The target is an N-acetyltransferase from Corynebacterium, possibly a single domain of it: MTLVDKKNNDVSVSRNEAESRYEITYADAAKPAGFAEYLINDNDRIFYHTEIDDQFGGRGLASILVGEALKDTFPSGQVVVGLCPFVKGHVEKKGYDGAYRDGTKDDMAFIREMKR

The starting binder is an antibody Fv, numbered sequentially along each chain: VH: QVQLPESGPRLVKPSETLSLTCSVSGESIDDDSNYVTWIRQHPGKGLEWIGNIFDPGNTYYSPSLKTRLTISIDTSKNQFYLRLNSATAADTAVYYCARKAQLKNKSGVRRNVMLVWGQGTTVTVSS VL: DIVMTQSPLSLPVTPGEPASISCRSSQSFLNSIAPTFVDWYLQKPGQSPQLLIYLLSNRASGVPDRFSGSGSGTYFTLKISRVEAEDVGVYYCMQILQYLRTFGQGTKVEIK

A model of the two together, with the target as the first chain:
Amino acid sequence: MTLVDKKNNDVSVSRNEAESRYEITYADAAKPAGFAEYLINDNDRIFYHTEIDDQFGGRGLASILVGEALKDTFPSGQVVVGLCPFVKGHVEKKGYDGAYRDGTKDDMAFIREMKR
Amino acid sequence: QVQLPESGPRLVKPSETLSLTCSVSGESIDDDSNYVTWIRQHPGKGLEWIGNIFDPGNTYYSPSLKTRLTISIDTSKNQFYLRLNSATAADTAVYYCARKAQLKNKSGVRRNVMLVWGQGTTVTVSS
Amino acid sequence: DIVMTQSPLSLPVTPGEPASISCRSSQSFLNSIAPTFVDWYLQKPGQSPQLLIYLLSNRASGVPDRFSGSGSGTYFTLKISRVEAEDVGVYYCMQILQYLRTFGQGTKVEIK
């Protein structure tokens, strides 16, 4: 998927299943500019961490990344769980056509267990 | 209470552009949460989704109308616009706009729904 | 492409009796993990559609207890436990898949 940042530079968002994260990458860049990490628990896709490299701040990348991640998740029928503040904030402001719920302490415990 | 009157010419000639306005009252549309969905209903028939706008650069169109359809917004006027080029008699319908809202169940699961609907405006495409 | 098929298309009822409307999704990709949510709308004569049921089974504000929604997979049902004269109109199911909003054909409920 090819999109532009606020400065009109080409970016793309891809899902890295091996790392369980969505990545946003500038055209011709060797490394992602940022990522949104998730884990799957049954029918829940739990987004627990979103990060944009500091050198690319202020360009709207987090909004693009999260928006595309939710767009990609929608056909799966999974419930999006916004443990990450960026994902939660995105859904609060823009809504989501798929199912969404806020993260809970049980979700945090699941993440800790799986990341051990 | 939010109101969503639809307006525009009631008669459109074939091959001309069908243009409609959805005026939002009761609150500002400078927040994406107030964006609208367009739906139409042909005479004696059911509801047909036309398209959504999520933000100014991000619209989704029904595949059958996509090549002729433009949905846009003017936040300074609290208005959403529908343009359907190359109108034919098959475009004769009542046109509605509907504002999205996020509704949740008791488990806290939520999503967008079409909560508030305009009263509809009839457009006839005829010579 | 998703098709929502409603049955029946016409439903004459006697006030006080129950009514049931079904809606089936023609899932092509989603047979294994399909979204299980549908919304139901009622369009009363001469009025705009109004939301009745959202997220499968939740009544919108002001909707009486006699309305209930259920279903799973590709099959969904709206029930009216005791039809009243004010319930006449056309009922639509709607599903959102891959950003497309797809309505059923409608079920016209009328007093016989």

Nothing here comes from measurement; every structure and outcome is predicted.

Step 1. Do heavy-chain G108A and R111K, together with light-chain R101H, affect how the antibody binds the target?

Result: They don't appear to. Predicted binding is about the same, and the starting design remains the running best. Heavy-chain Arg111 rests against target Asp97 and light-chain Arg101 forms a salt bridge with it, whereas their replacements only graze it. Heavy-chain Ala108, like the glycine, makes little contact. The antibody shifts, bringing heavy-chain Tyr35 against target Asp97 and heavy-chain Phe54 against target Lys93 and Lys94, which may offset the losses.

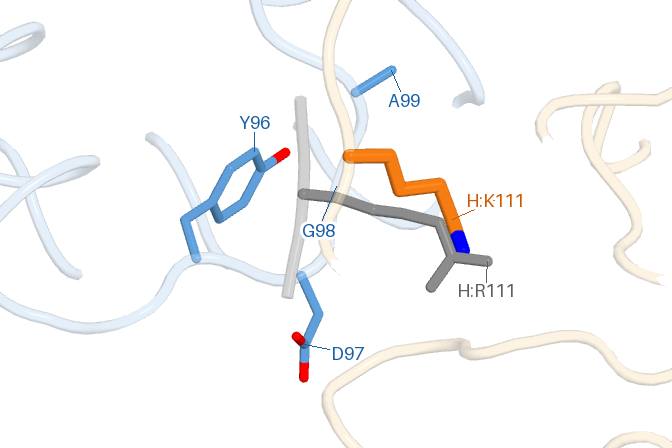
Heavy-chain R111K beside target Tyr96 to Ala99, with the old side chain gray, the new one orange and target residues blue. These views use one predicted model apiece and draw its polar contacts as dashes; some don't hold up in repeat predictions, and the text doesn't count them.

Step 2. Is the variant with heavy-chain G108A and R111S an improvement over the running best?

Result: No, it is predicted to bind less well. In a shifted pose, heavy-chain Ala108 gains packing and a backbone hydrogen bond with target Asp102. However, heavy-chain Ser111 loses the arginine's contact with target Asp97, and heavy-chain Asn112 loses its backbone hydrogen bond to target Tyr96. Since G108A also appears in step 1, the serine is the likelier cause.

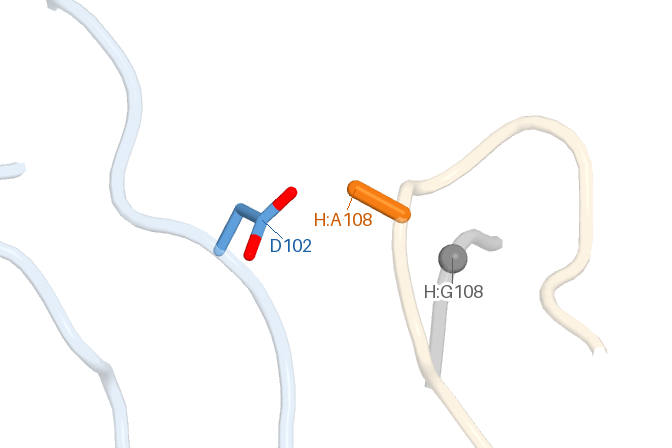
Heavy-chain G108A beside target Asp102.

Step 3. Does heavy-chain N112D hurt or help binding?

Result: It hurts predicted binding badly. Heavy-chain Asn112 lies against target Gly95 and Tyr96 and hydrogen-bonds to target Asp97, while the variant cannot be placed reliably on the target. Aspartate has nearly the same shape as asparagine, but trades a hydrogen-bond donor for a negative charge, probably a poor exchange beside an acidic partner.

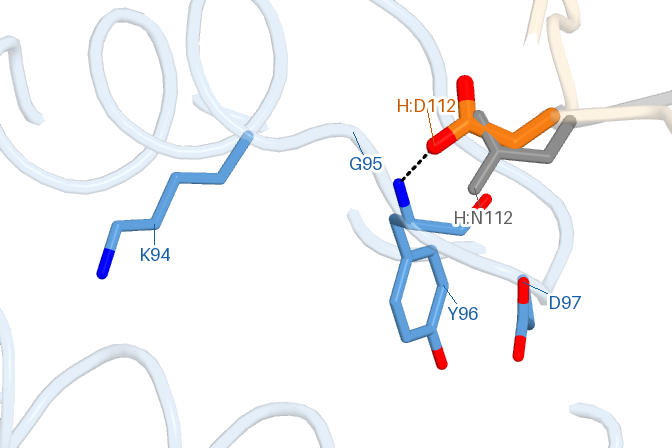
Heavy-chain N112D beside target Lys94, Gly95, Tyr96 and Asp97.

Step 4. Could heavy-chain R111M with light-chain Y99F give the antibody a tighter hold?

Result: No, the predicted hold is far looser, and no dependable pose emerges. Methionine removes a positive charge beside target Asp97. Phenylalanine lacks the hydroxyl with which light-chain Tyr99 hydrogen-bonds to the backbone of target Lys71. Either loss could matter, and this step cannot separate them.

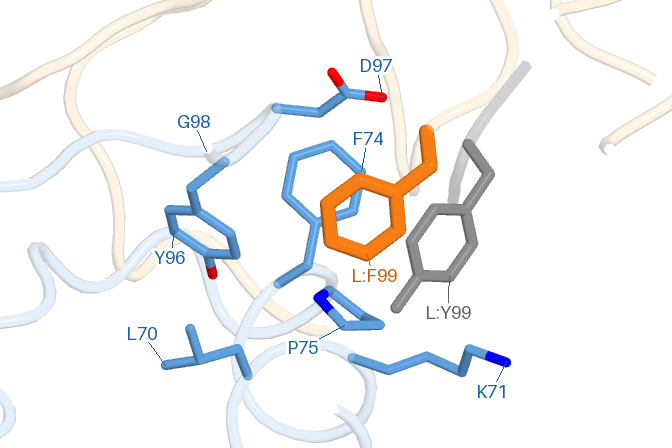
Light-chain Y99F, overlaid on the earlier pose, near target Lys71, Phe74, Pro75 and Asp97.

Step 5. Can you tell whether heavy-chain R111E affects binding?

Result: It seems to: predicted binding weakens sharply, leaving the pose uncertain. The mutation reverses the charge of a side chain that lies against target Asp97, so repulsion is a plausible cause. A preference for positive charge here would also explain why the lysine variant holds level while the serine and methionine variants fall behind.

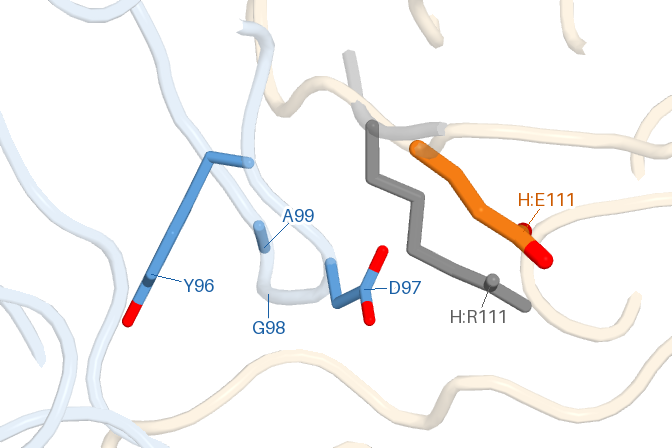
Heavy-chain R111E, overlaid on the earlier pose, beside target Tyr96 to Ala99.

Step 6. Is the variant with heavy-chain Y60D and light-chain Q98L an improvement over the running best?

Result: No, it is a large predicted setback. Heavy-chain Tyr60 lies along target Lys71 and hydrogen-bonds to it, and light-chain Gln98 rests on target Pro75. Aspartate may be too short to replace the ring, and leucine gives up a polar tip, but without a trustworthy pose these remain guesses.

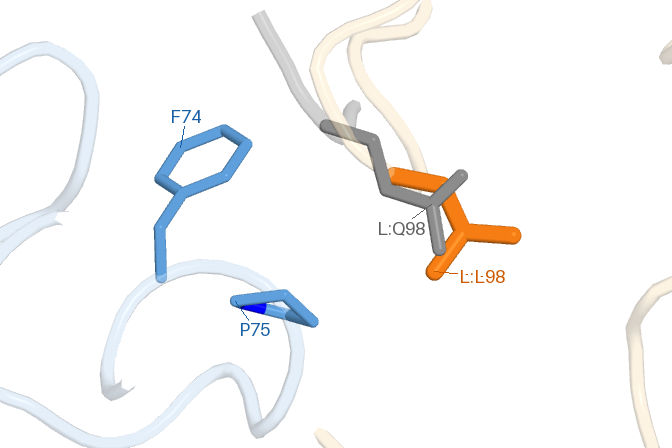
Light-chain Q98L beside target Phe74 and Pro75.

Step 7. Would you say light-chain P35F and Q98K hurt or help?

Result: They hurt predicted binding. Light-chain position 35 makes no lasting contact with either side chain, and light-chain Lys98 rests on target Pro75 as the glutamine does, so the local contacts do not explain the decline. Elsewhere, heavy-chain Asp32 loses its packing and salt bridge with target Lys94, which may contribute.

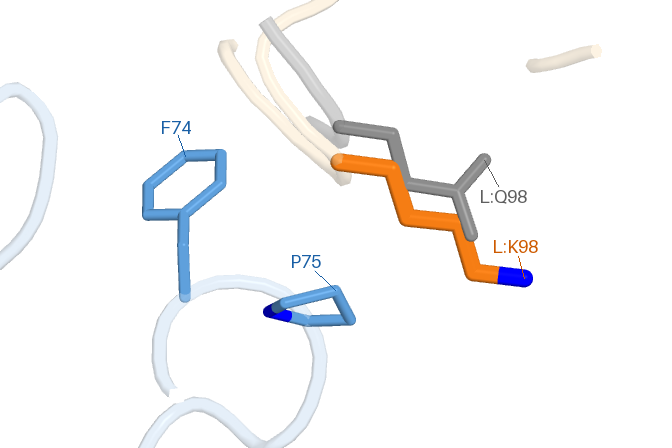
Light-chain Q98K beside target Phe74 and Pro75.

Step 8. Could heavy-chain D32E and Q102Y tighten the hold on the target?

Result: No, a much looser hold is expected, with no clear placement of the antibody. Glutamate keeps the charge that pairs heavy-chain Asp32 with target Lys94, but lengthens its reach. Tyrosine replaces heavy-chain Gln102, whose amide hydrogen-bonds to the backbone of target Val91 and Glu92. Either larger side chain might fit poorly.

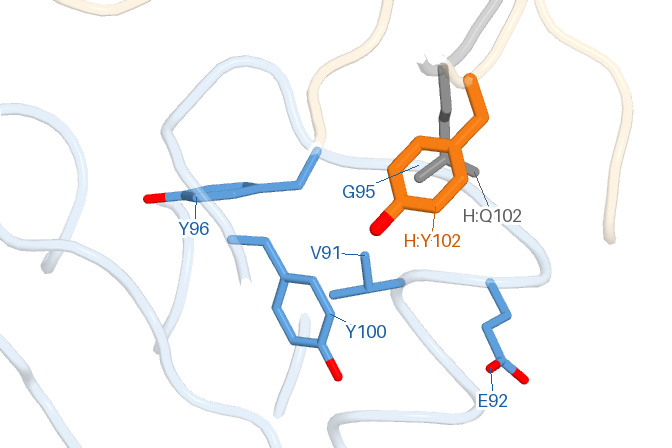
Heavy-chain Q102Y among target Val91, Glu92, Gly95, Tyr96 and Tyr100.

Step 9. Do light-chain I96H and L97F make a difference to binding?

Result: They seem to: computed binding is far weaker, and the pose is unresolved. Light-chain Ile96 sits against target Phe74 and Asp97, while light-chain Leu97 only brushes that phenylalanine. A polar histidine may suit this partly hydrophobic spot less well, or the added ring next door may disturb the loop.

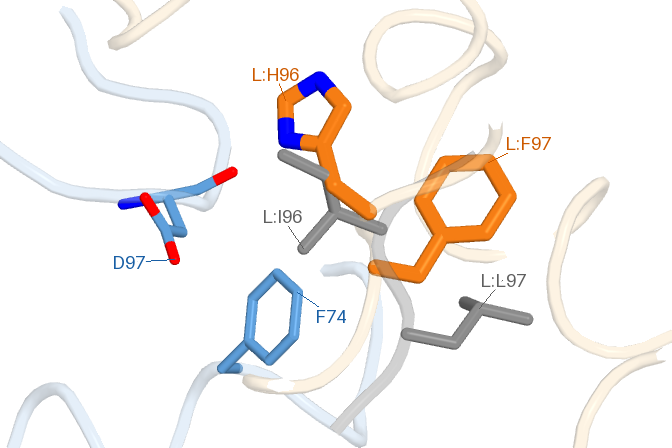
Light-chain I96H and L97F, overlaid on the earlier pose, beside target Phe74 and Asp97.

Step 10. Does the variant with heavy-chain Q102V and R110L improve on the running best?

Result: No, it is predicted to be much worse and has no reliable pose. Heavy-chain Arg110 lies against target Tyr100 and forms a salt bridge with target Asp102, which leucine cannot do. Valine likewise cannot supply the side-chain hydrogen bonds of heavy-chain Gln102. The loss of either polar group could be responsible.

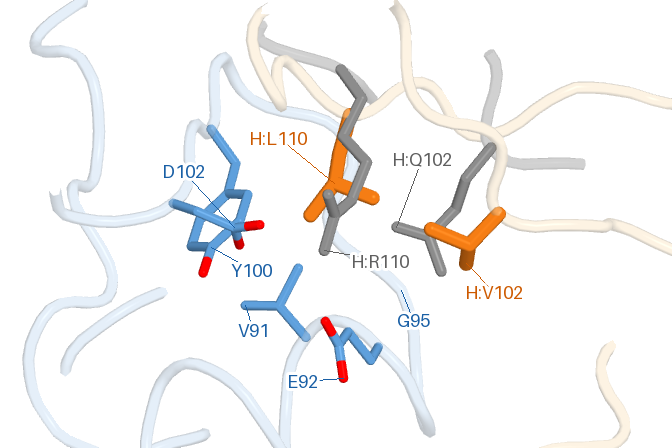
Heavy-chain R110L and Q102V with target Val91, Glu92, Gly95, Tyr100 and Asp102.

Step 11. Do heavy-chain N52D and light-chain I33L hurt or help?

Result: They help predicted binding greatly, and both carry forward into a new running best. Light-chain Ile33 only skims the target, whereas Leu33 settles against target Asn43 and hydrogen-bonds to it through its own backbone. Light-chain Asn31 also bonds to target Asn43, and light-chain Pro35 meets target Val79.

Heavy-chain Asp52 puts a negative charge near target Asp97, which the asparagine hardly touches. That looks unfavorable, but heavy-chain Lys100 now forms a salt bridge with the same target residue and may compensate. The closer fit of the light-chain loop plausibly drives the gain, although neither mutation is tested alone.

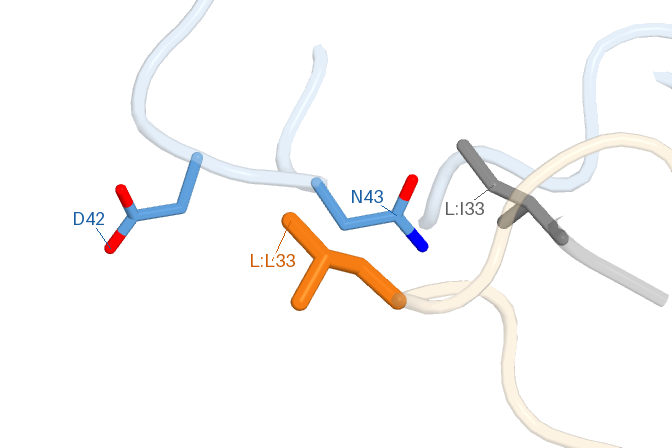
Light-chain I33L beside target Asp42 and Asn43, with the earlier binder overlaid on the new pose.

Step 12. Could light-chain F37L give a tighter hold?

Result: No, the modelled hold is looser, so the phenylalanine stays. In the running best, light-chain Phe37 only grazes target Ala99, while Leu37 rests against target Phe74. The contacts do not explain the decline; perhaps the aromatic ring supports the shape of its loop.

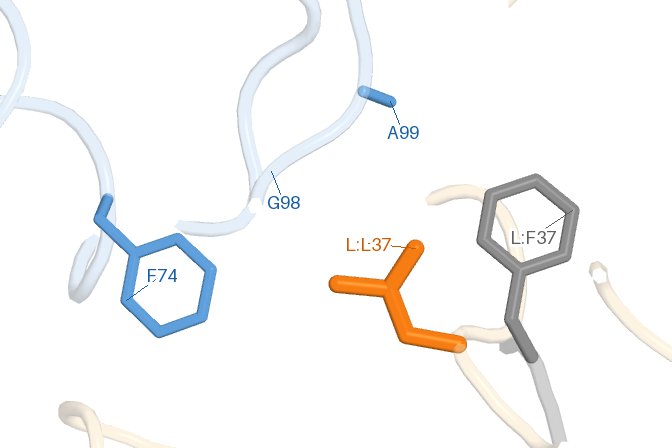
Light-chain F37L near target Phe74, Gly98 and Ala99.

Step 13. Can you tell whether heavy-chain N58Y and Q102L, with light-chain L33N, affect binding?

Result: They seem to: predicted binding improves, and all three join the running best. Heavy-chain Asn58 scarcely reaches the target, but Tyr58 lies against target Leu3, Glu68 and Lys71 and hydrogen-bonds to the glutamate. Heavy-chain Leu102 trades the glutamine's contact with target Gly95 for hydrophobic packing against target Val91. Light-chain Asn33 keeps the leucine's contacts with target Asn43.

Heavy-chain Arg110 also gains a salt bridge to target Glu92, though it nears the like charge of target Lys88. The new heavy-chain packing is a reasonable explanation, but no single mutation can take the credit.

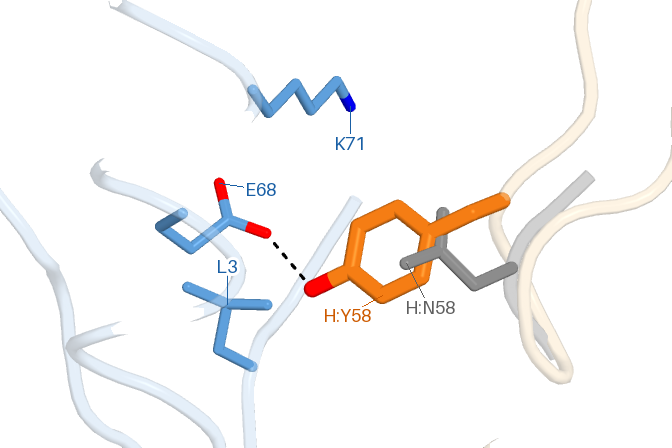
Heavy-chain N58Y beside target Leu3, Glu68 and Lys71.

Step 14. Is the variant with heavy-chain N34H, Y60E and L102N an improvement over the running best?

Result: No, predicted binding slips. Heavy-chain Glu60 replaces the tyrosine's packing against target Lys71 with a salt bridge, but heavy-chain Asn102 loses the leucine's contact with target Val91. Heavy-chain His34 gives up the asparagine's faint contacts, and heavy-chain Tyr58 parts from target Glu68. The new charge pair apparently does not repay these losses.

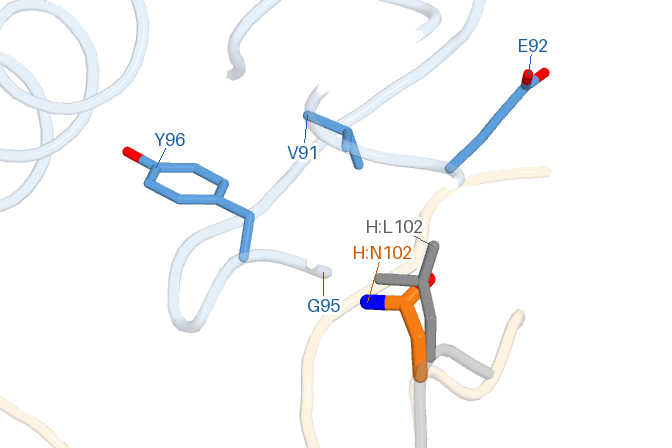
Heavy-chain L102N near target Val91, Glu92, Gly95 and Tyr96.

Step 15. Would you say heavy-chain F54N hurts or helps?

Result: It helps predicted binding and enters the running best. Heavy-chain Phe54 by now makes only glancing contact with target Asp97, whereas Asn54 hydrogen-bonds to it. Heavy-chain Arg111 also gains a hydrogen bond to that aspartate's backbone. This mutation comes alone, so the gain is its own, probably because an amide suits a carboxylate better than a nonpolar ring does.

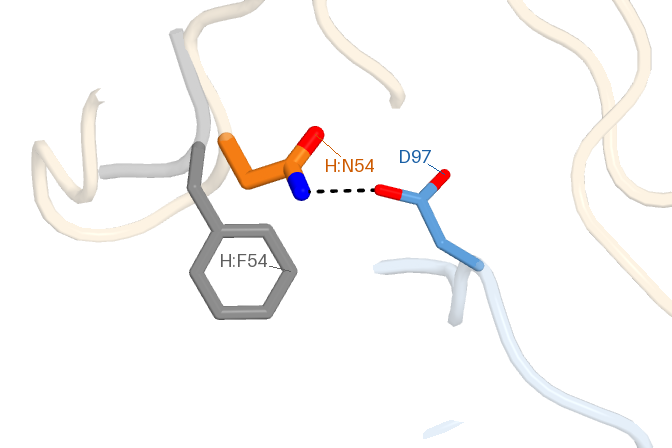
Heavy-chain F54N beside target Asp97.

Step 16. Could heavy-chain P56D, R110S and N112Y strengthen the antibody's hold?

Result: No, the predicted hold loosens, and the running best stands. Heavy-chain Asp56 forms a salt bridge with target Lys94, where the proline makes no lasting contact. Heavy-chain Ser110 keeps the backbone pairing with target Tyr100 but loses the salt bridges to target Glu92 and Asp102. Heavy-chain Tyr112 bonds to the backbone of target Val91 and Glu92, giving up the asparagine's bonds to target Tyr96 and Asp97. Heavy-chain Asn54 also loses its bond to target Asp97. Together, the losses seem to outweigh the gains.

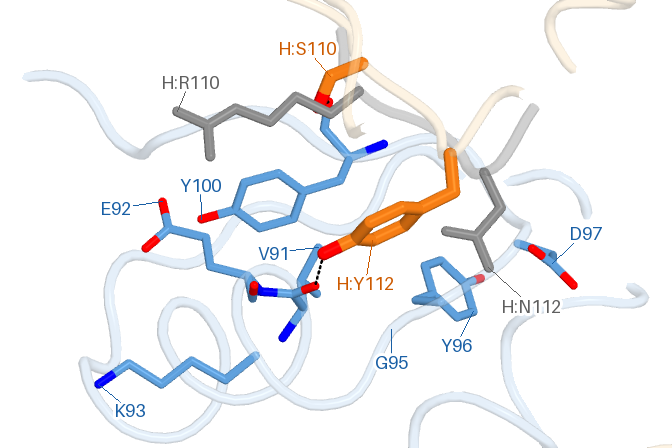
Heavy-chain N112Y and R110S near target Val91, Glu92, Tyr96, Asp97 and Tyr100.

The best design overall comes from step 15 and is predicted to bind far better than the start, with a confidently modelled interface. It carries heavy-chain N52D, F54N, N58Y and Q102L, plus light-chain I33N, reached by way of leucine.

Its sequence is: VH: QVQLPESGPRLVKPSETLSLTCSVSGESIDDDSNYVTWIRQHPGKGLEWIGDINDPGYTYYSPSLKTRLTISIDTSKNQFYLRLNSATAADTAVYYCARKALLKNKSGVRRNVMLVWGQGTTVTVSS VL: DIVMTQSPLSLPVTPGEPASISCRSSQSFLNSNAPTFVDWYLQKPGQSPQLLIYLLSNRASGVPDRFSGSGSGTYFTLKISRVEAEDVGVYYCMQILQYLRTFGQGTKVEIK

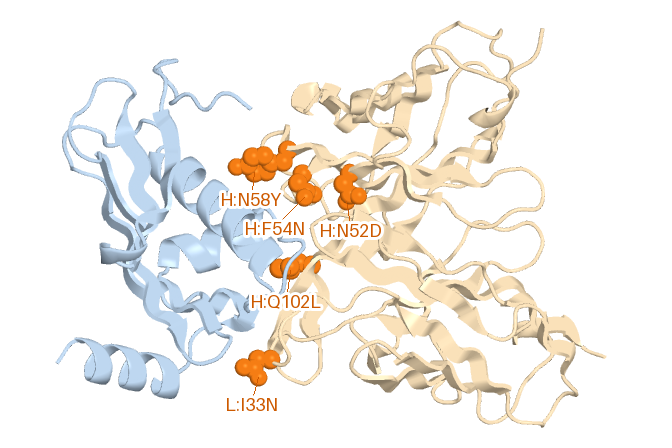
The whole final complex, with the target pale blue, the binder pale orange and side chains that differ from the start as orange spheres.

The predictions favor, above all, positive charges and hydrogen-bond donors around target Asp97. Single mutations support heavy-chain Asn54, Arg111 and Asn112 there. Heavy-chain Lys100 and light-chain Arg101 add salt bridges, though one variant loses the latter at no net cost. Nearby, the favored designs keep heavy-chain Arg110, which pairs with the backbone of target Tyr100 and reaches target Glu92 and Asp102.

Around this polar center, the predictions favor a tyrosine at heavy-chain 58 against target Glu68 and Lys71, and a leucine at heavy-chain 102 against target Val91. They also favor light-chain Ile96, Gln98 and Tyr99 over target Phe74 and Pro75, and leucine or asparagine at light-chain 33 against target Asn43. These preferences come from combined mutations and are less certain, while phenylalanine outperforms leucine at light-chain 37 in a direct comparison.

The clearest thing to avoid is an acidic side chain at heavy-chain 111 or 112, even though one is accommodated at heavy-chain 52. The predictions also discourage adding a salt bridge at the edge of the site while giving up established packing and hydrogen bonds.